# Designing a minibinder for a Campylobacter jejuni protein

The target is a filamentous hemagglutinin N-terminal domain-containing protein from Campylobacter jejuni.

Target sequence: MKKLNKLSLSLVVGSLLFTQSYALPSGGKFTHGTSGSININDKVMNITGSKTNSVIQWGGGFNIASGETVNFNGSGKNYLNIAYGSKSSHIDGTLNGGSNNIFLINPNGIVVGKDGSINANRVFLSASSIGDSEMKEFAE

Starting binder: MDLKEFFKRLKAPFVEIYYMKDGILYLPVYDKDGNVKEYPIPVTPNQKPEIEIKKGDNTPIVTLSKKED

A model of the two together, with the target as the first chain:
Amino acid sequence: MKKLNKLSLSLVVGSLLFTQSYALPSGGKFTHGTSGSININDKVMNITGSKTNSVIQWGGGFNIASGETVNFNGSGKNYLNIAYGSKSSHIDGTLNGGSNNIFLINPNGIVVGKDGSINANRVFLSASSIGDSEMKEFAE
Amino acid sequence: MDLKEFFKRLKAPFVEIYYMKDGILYLPVYDKDGNVKEYPIPVTPNQKPEIEIKKGDNTPIVTLSKKED
Repeated sequence: MKKLNKLSLSLVVGSLLFTQSYALPSGGKFTHGTSGSININDKVMNITGSKTNSVIQWGGGFNIASGETVNFNGSGKNYLNIAYGSKSSHIDGTLNGGSNNIFLINPNGIVVGKDGSINANRVFLSASSIGDSEMKEFAE
Repeated sequence: MDLKEFFKRLKAPFVEIYYMKDGILYLPVYDKDGNVKEYPIPVTPNQKPEIEIKKGDNTPIVTLSKKED
């Protein structure tokens, strides 16, 4: 069995206190005619789409660190999340979708870490790219 | 909506995170046409899976680690 080469964050003493805010998904925006809310309370992010299908583009990336929680609220909804940036998405905390279907796309890759917890009706991950027409068709 | 229709509209393959059953982790992989291929991976009670989907390849890579709790 190959060892996992998971880099623990090397300690940069003195600067870690100012970088703690990068753990939860960041820069999220409902797009392609979808709308909703994204609210953070401490280490918990709550996402609520206004329609059955939502498209959320995450300009700052989509990561959930250990001890953090992301909730997708509603019932029977479909959430398409597209993460951007130069880094893969890491799910090391809790993703709760309840009775909703969660799609996460990151062309740079996705890692569900050994301590990650994913709870939803169904969860779909992809390292492909999709365009505006595909996002629009999902939203409709 | 039928999930097969979502995959066709998205024109992209997807890996589904599927729960373990009878000691086997099932990771269905859907192609852009909705066809499915499963990746059954035996996991003992003392193991934790890590699932990686690398850039440019939607075939999941599973690494098994020993549980510490």

All structures and binding outcomes here are computed predictions, untested by experiment.

## The binder's strands, loops and helix

Step 1. What is your call on V15I/K48L/K55R: keep, cut or indifferent?

Prediction: Cut; modelled binding worsens. Binder Leu48 cannot keep lysine's salt bridge to target Asp115, a plausible cost. Binder Ile15 adds packing against target Leu125, while position 55 trades target Asn108 for Ala127. The starting design remains the current lead.

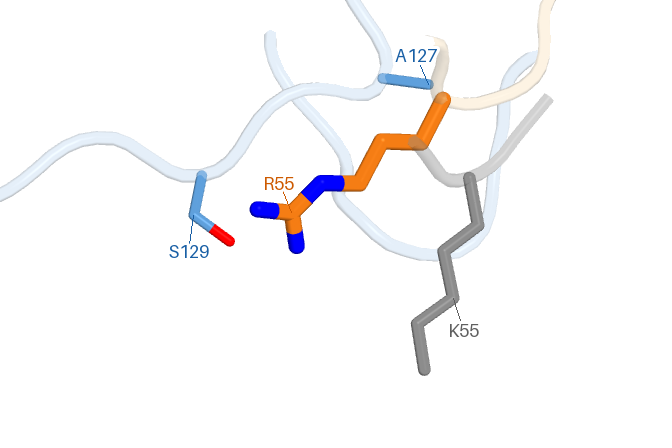
K55R near target Ala127 and Ser129, with the old side chain gray, the new one orange and target residues blue. Each close-up shows one of several predicted models, with close polar atoms joined by dashes; the discussion ignores those that don't recur across predictions.

Step 2. Would F6Y/P13I/K55Y make binding worse or better?

Prediction: Neither, so the substitutions are dropped. Binder Tyr6 hydrogen-bonds to target Asn53 and Asn78 but leaves Phe103. The binder's Ile13 backbone gains a hydrogen bond to target Ser128, and its Tyr55 reaches target Pro107. Extra contacts need not improve a design.

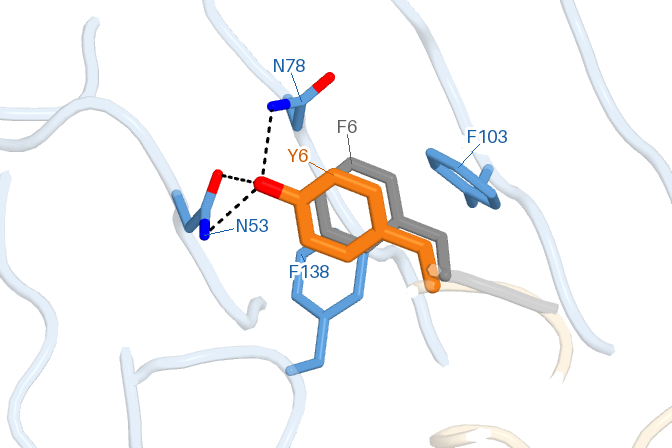
F6Y among target Asn53, Asn78, Phe103 and Phe138.

Step 3. Where does Y18E/Y19K/E52R land relative to the current lead?

Prediction: Above it, and all three substitutions carry forward. Neither tyrosine had a steady target contact, nor does the new Glu18, but binder Lys19 hydrogen-bonds to the backbone of target Ala120, which may help. Binder Arg52 rests on target Val111, as glutamate did.

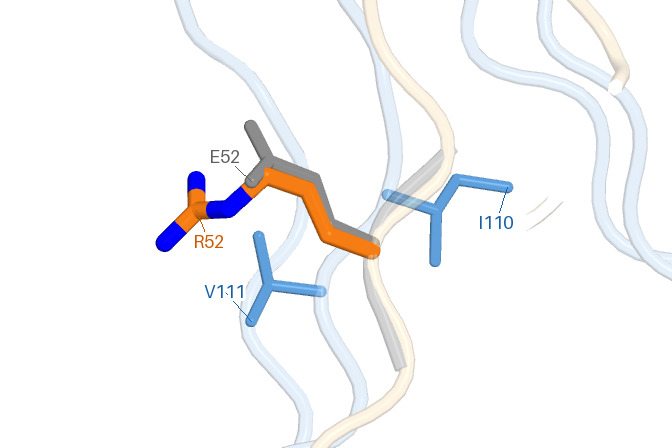
E52R beside target Ile110 and Val111.

Step 4. Would L10F/Y30E/K54I be a gain or a loss for binding?

Prediction: A loss. In the binder's helix, the bulkier Phe10 leaves target Leu80, Phe103 and Phe138 for Ile105 and Ile130, suggesting it does not fit leucine's site. Binder Glu30 loses tyrosine's contacts with target Arg122 and Phe124, while position 54 stays peripheral.

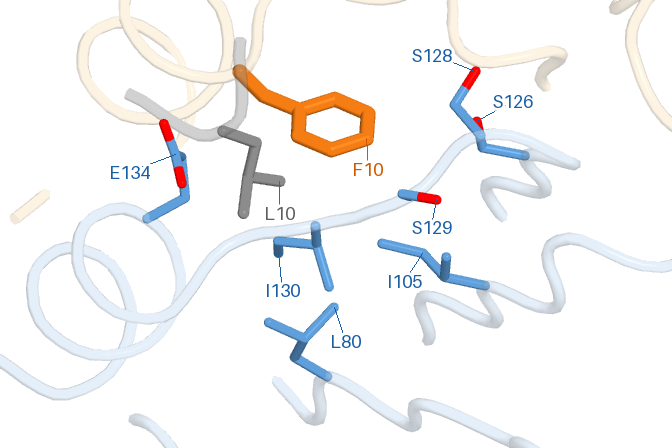
L10F with target Leu80, Ile105, Ile130 and Glu134.

Step 5. Keep, cut or indifferent: how do you judge R9H/F14L/V15F?

Prediction: Cut; expected binding is far worse. Shrinking binder Phe14 to leucine removes its packing against target Phe103, Ile105 and Leu125, probably leaving a hydrophobic gap. Binder Phe15 now lies against target Leu125 and binder His9 hydrogen-bonds to target Glu137, without making up the difference.

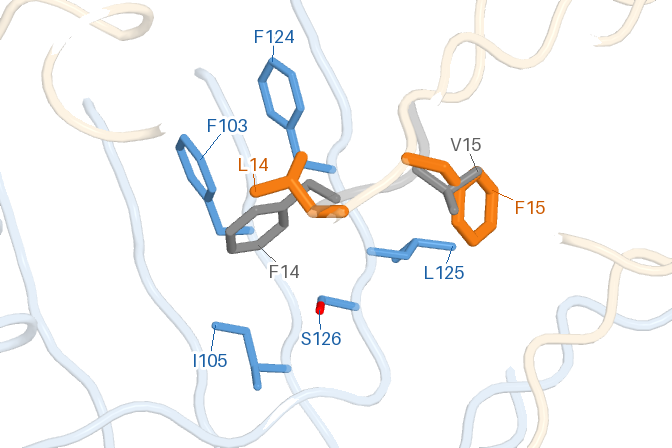
F14L/V15F with target Phe103, Ile105, Phe124, Leu125 and Ser126.

Step 6. Would the design bind worse or better with F6L/E16Q/I51K?

Prediction: Far worse. No reliable bound structure emerges, so the new contacts are unknown. In the current lead, Phe6 meets target Phe103 and Phe138, Glu16 forms a salt bridge with target Arg122, and Ile51 pairs with the backbone of target Val112. Disturbing any of these could matter.

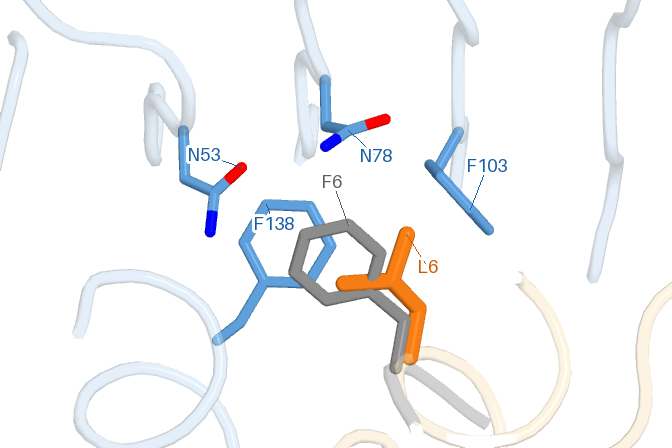
F6L with target Asn53, Asn78, Phe103 and Phe138.

## In and around the binder's strands

Step 7. Where does P28T/P40A/R52E stand against the current lead?

Prediction: Below it. Binder positions 28 and 40 have no steady target contact before or after, and Glu52 still meets target Val111. Elsewhere, binder Lys19 loses its bond to target Ala120. Together with step 3, this hints that arginine suits position 52, though its contacts do not show why.

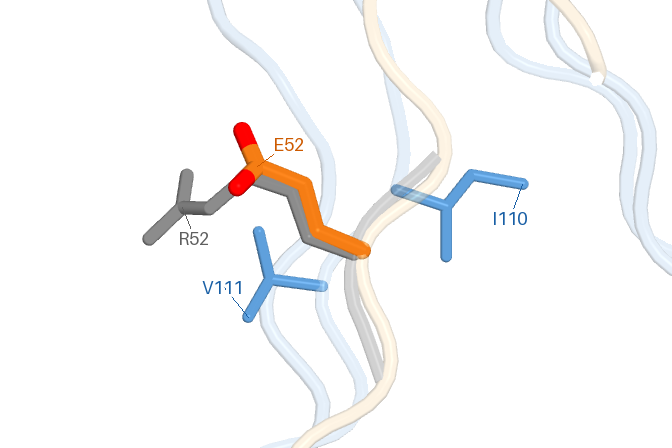
R52E beside target Ile110 and Val111.

Step 8. Is K11S/I51L/I53L a gain or a loss for binding?

Prediction: Neither, and the current lead stays. Binder Leu51 and Leu53 preserve backbone pairing with target Val112 and Ile110, adding packing against target Val112 and Ser126. Binder Ser11 gives up lysine's salt bridge to target Glu134. These effects may cancel, or each may be small.

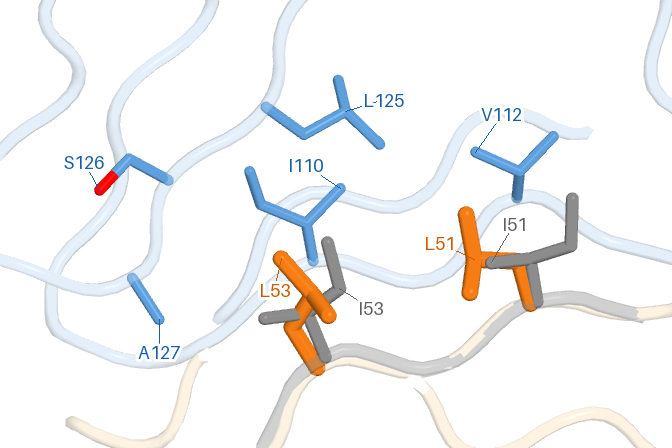
I51L/I53L with target Ile110, Val112, Leu125 and Ser126.

Step 9. What is your verdict on V15I/P49I/R52H: keep, cut or indifferent?

Prediction: Cut; computed binding worsens. Binder Ile15 keeps the backbone bond to target Leu125, position 49 still only grazes the target, and binder His52 stays on target Val111. The contacts do not explain the decline.

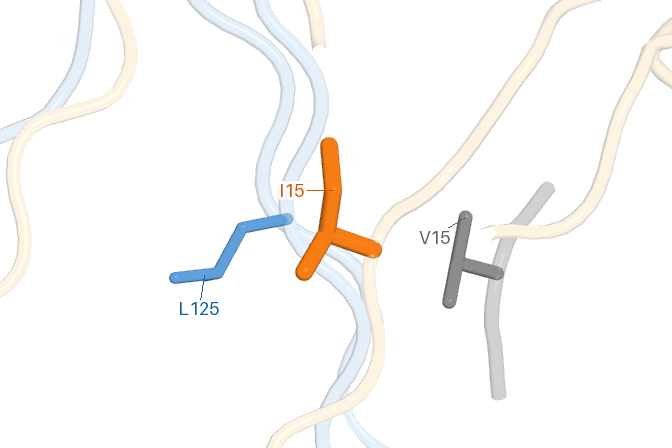
V15I beside target Leu125.

## Around target Arg122 and Phe124

Step 10. Would L3P/F7M/P40A weaken or strengthen binding?

Prediction: Strengthen it, and this becomes the current lead. Like their predecessors, binder Pro3 touches target Arg122 and Phe124, and binder Met7 touches Phe124. Proline is often tolerated near a helix's start, but these contacts leave the gain unexplained. Binder Ala40 has no steady target contact, and no substitution can be credited alone.

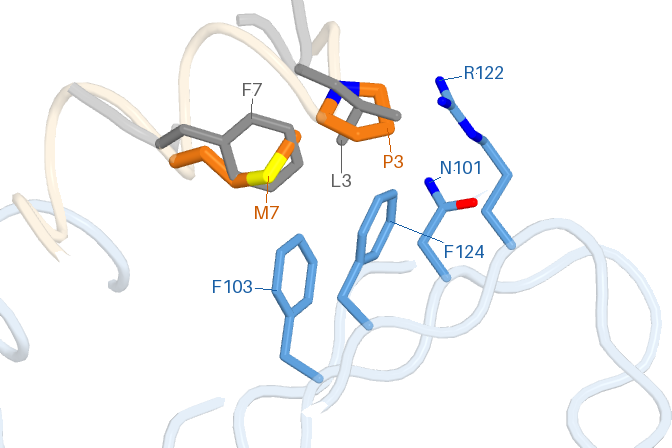
L3P/F7M with target Asn101, Phe103, Arg122 and Phe124.

Step 11. Where does E16D/I17V/I53M fall relative to the current lead?

Prediction: Below it. Binder Asp16 and Val17 keep their predecessors' contacts, and Met53 extends to target Ser126 and Ala127. However, binder Tyr30 loses its hydrogen bond to target Arg122. Perhaps the shorter aspartate holds that arginine in a less useful position.

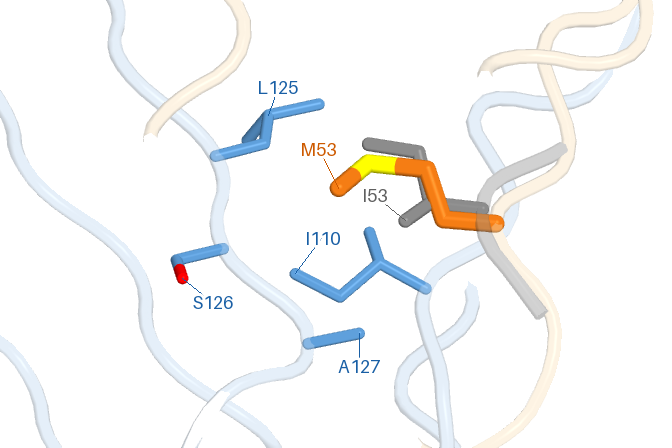
I53M with target Ile110, Leu125, Ser126 and Ala127.

Step 12. Does E16F/I51A/K54L bring a gain or a loss in binding?

Prediction: A large loss. Binder Phe16 lies against target Arg122 and Phe124 but cannot form the salt bridge, a likely cost. Binder Ala51 retains backbone pairing with target Val112, although alanine generally favors strands less than isoleucine does. Binder position 54 remains marginal.

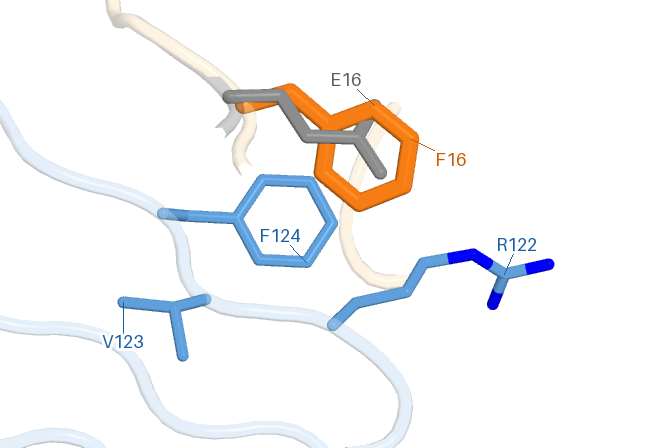
E16F beside target Arg122, Val123 and Phe124.

## Charged contacts and hydrophobic patches

Step 13. How would you call R9E/L10W/E16A: keep, cut or indifferent?

Prediction: Cut; modelled binding falls sharply. Binder Glu9 puts a negative charge near target Glu137, whose backbone the arginine had bonded. Binder Ala16 loses the salt bridge to target Arg122. Binder Trp10, like phenylalanine earlier, abandons target Leu80, Phe103 and Phe138 for the area around Ile105 and Ile130. Each could contribute.

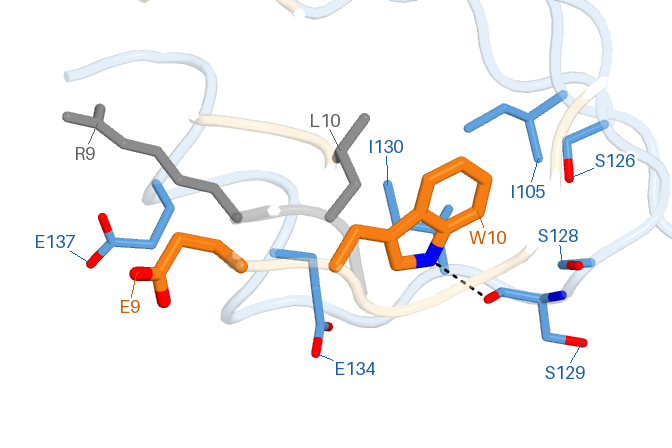
R9E/L10W with target Ile105, Ile130, Glu134 and Glu137.

Step 14. Would M1Y/K48D/E50F leave binding worse or better?

Prediction: Far worse. Binder Asp48 reverses the charge that paired with target Asp115, and losing that salt bridge probably hurts. Binder position 50 moves from target Val111 to Gly113. Binder Tyr1 gains contact with target Phe138 without rescuing the design.

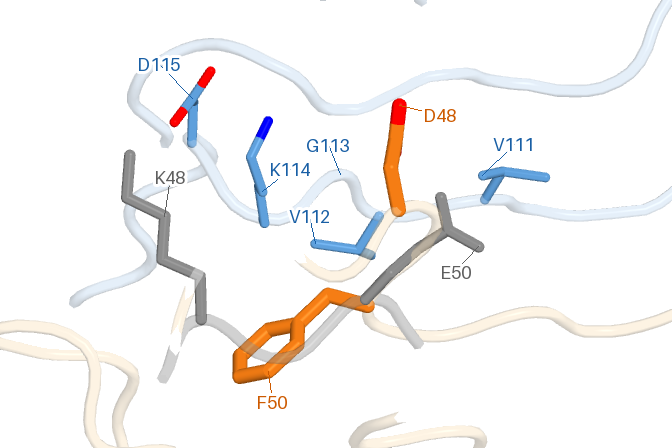
K48D/E50F with target Val111, Gly113, Lys114 and Asp115.

Step 15. Where does P3L/F14Y/V15I land against the current lead?

Prediction: Below it. Binder Tyr14 keeps target Phe124 but loses Phe103, Ile105, Leu125 and Ser126, suggesting that a hydroxyl fits this largely hydrophobic site poorly. Binder positions 3 and 15 keep their contacts, though both substitutions may share responsibility.

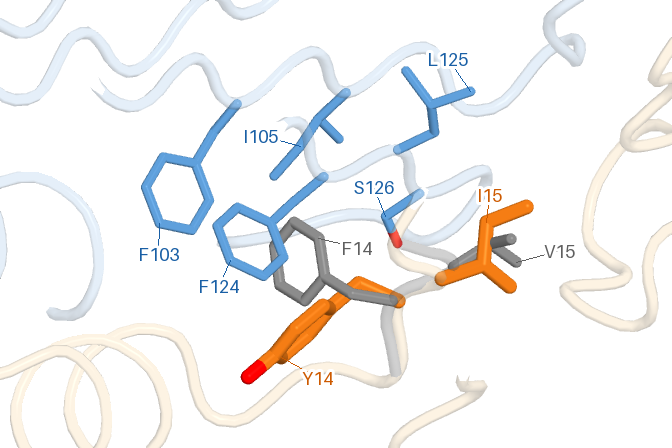
F14Y/V15I with target Phe103, Ile105, Phe124, Leu125 and Ser126.

Step 16. Would E16S/Y30V/K48H count as a gain or a loss for binding?

Prediction: A large loss. Target Arg122 loses both its salt bridge from binder Glu16 and its hydrogen bond from binder Tyr30. Binder His48 still touches target Lys114, but this usually neutral side chain makes no salt bridge to target Asp115. Poorer charge pairing is a likely explanation.

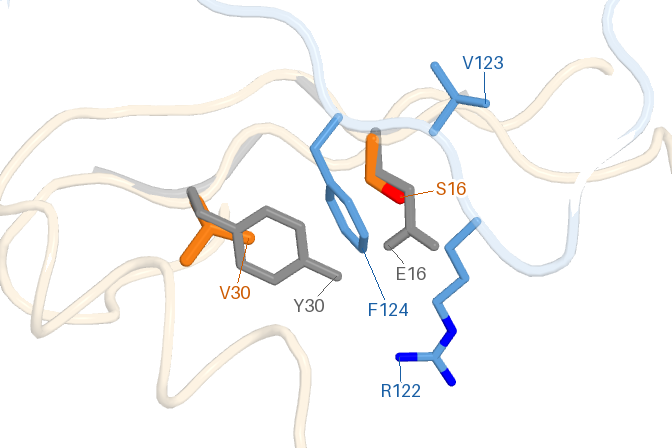
E16S/Y30V beside target Arg122, Val123 and Phe124.

Step 17. Is E16Q/I53A/K54G one to keep, one to cut, or immaterial?

Prediction: Cut; expected binding is far worse. Binder Gln16, similar to glutamate but uncharged, bonds to the backbone of target Asn121 instead of pairing with Arg122. Binder Ala53 keeps its backbone bond but no longer reaches target Leu125, and binder Gly54 may loosen its loop. Charge, packing and flexibility could all contribute.

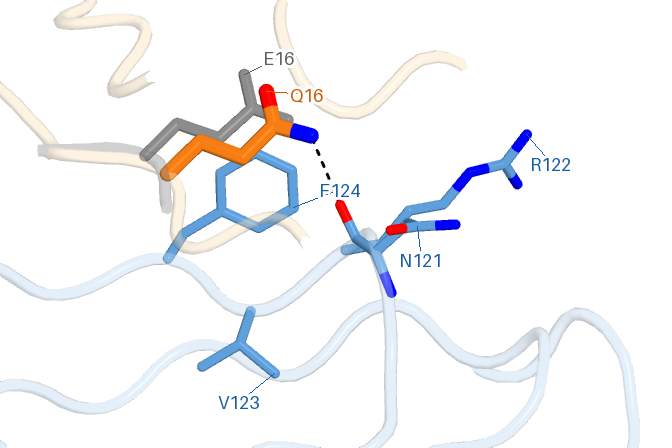
E16Q with target Asn121, Arg122, Val123 and Phe124.

Step 18. Would F6L/L10H/E50D make this a worse or better binder?

Prediction: Worse. The more polar binder His10 loses target Leu80 and Phe103, plausibly weakening hydrophobic packing. Binder Leu6 retains most of phenylalanine's partners but loses target Asn53, and the shorter binder Asp50 only brushes target Val111.

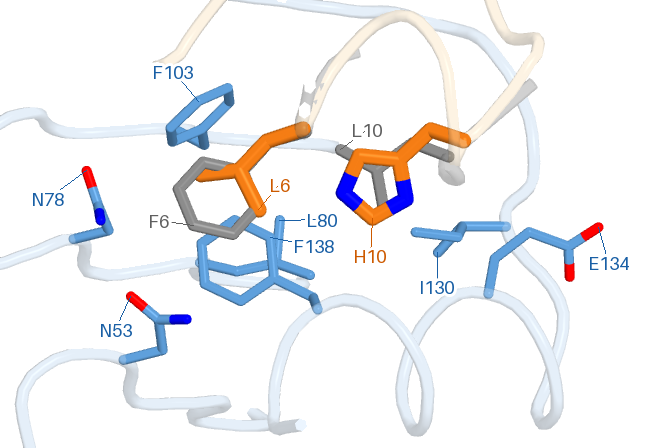
F6L/L10H with target Asn53, Asn78, Leu80, Phe103 and Phe138.

## What this target wants from a binder

The best design comes from step 10 and carries L3P/F7M/Y18E/Y19K/P40A/E52R. It is predicted to bind far better than the start, with a confidently modelled interface.

Final binder: MDPKEFMKRLKAPFVEIEKMKDGILYLPVYDKDGNVKEYAIPVTPNQKPEIRIKKGDNTPIVTLSKKED

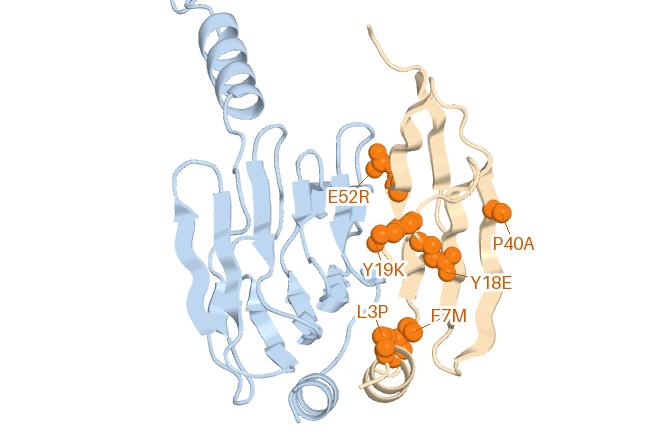
The final complex, with the target pale blue, the binder pale orange and side chains that differ from the start as orange spheres.

Because substitutions come in groups, preferences at single positions are inferences. The predictions favor backbone pairing of binder Val15 and Ile17 with target Leu125 and Val123, and of binder Ile51 and Ile53 with target Val112 and Ile110. Leucine appears tolerable at 51 and 53.

Around target Phe103, they favor closely fitting hydrophobic side chains on the binder: an aromatic ring at 6, leucine at 10 and phenylalanine at 14. They also favor matched charges, with binder Glu16 facing target Arg122, supported by binder Tyr30, and binder Lys48 facing target Asp115. The binder's Pro3, Met7, Lys19 and Arg52 belong to the improving sets and are worth retaining.

The predictions disfavor designs that neutralize or shorten binder Glu16, remove the positive charge at 48, or put an acid at 9 beside target Glu137. Designs that replace binder Leu10 or Phe14, enlarge Val15, or trim 51 or 53 to alanine also fare worse, even when new contacts appear.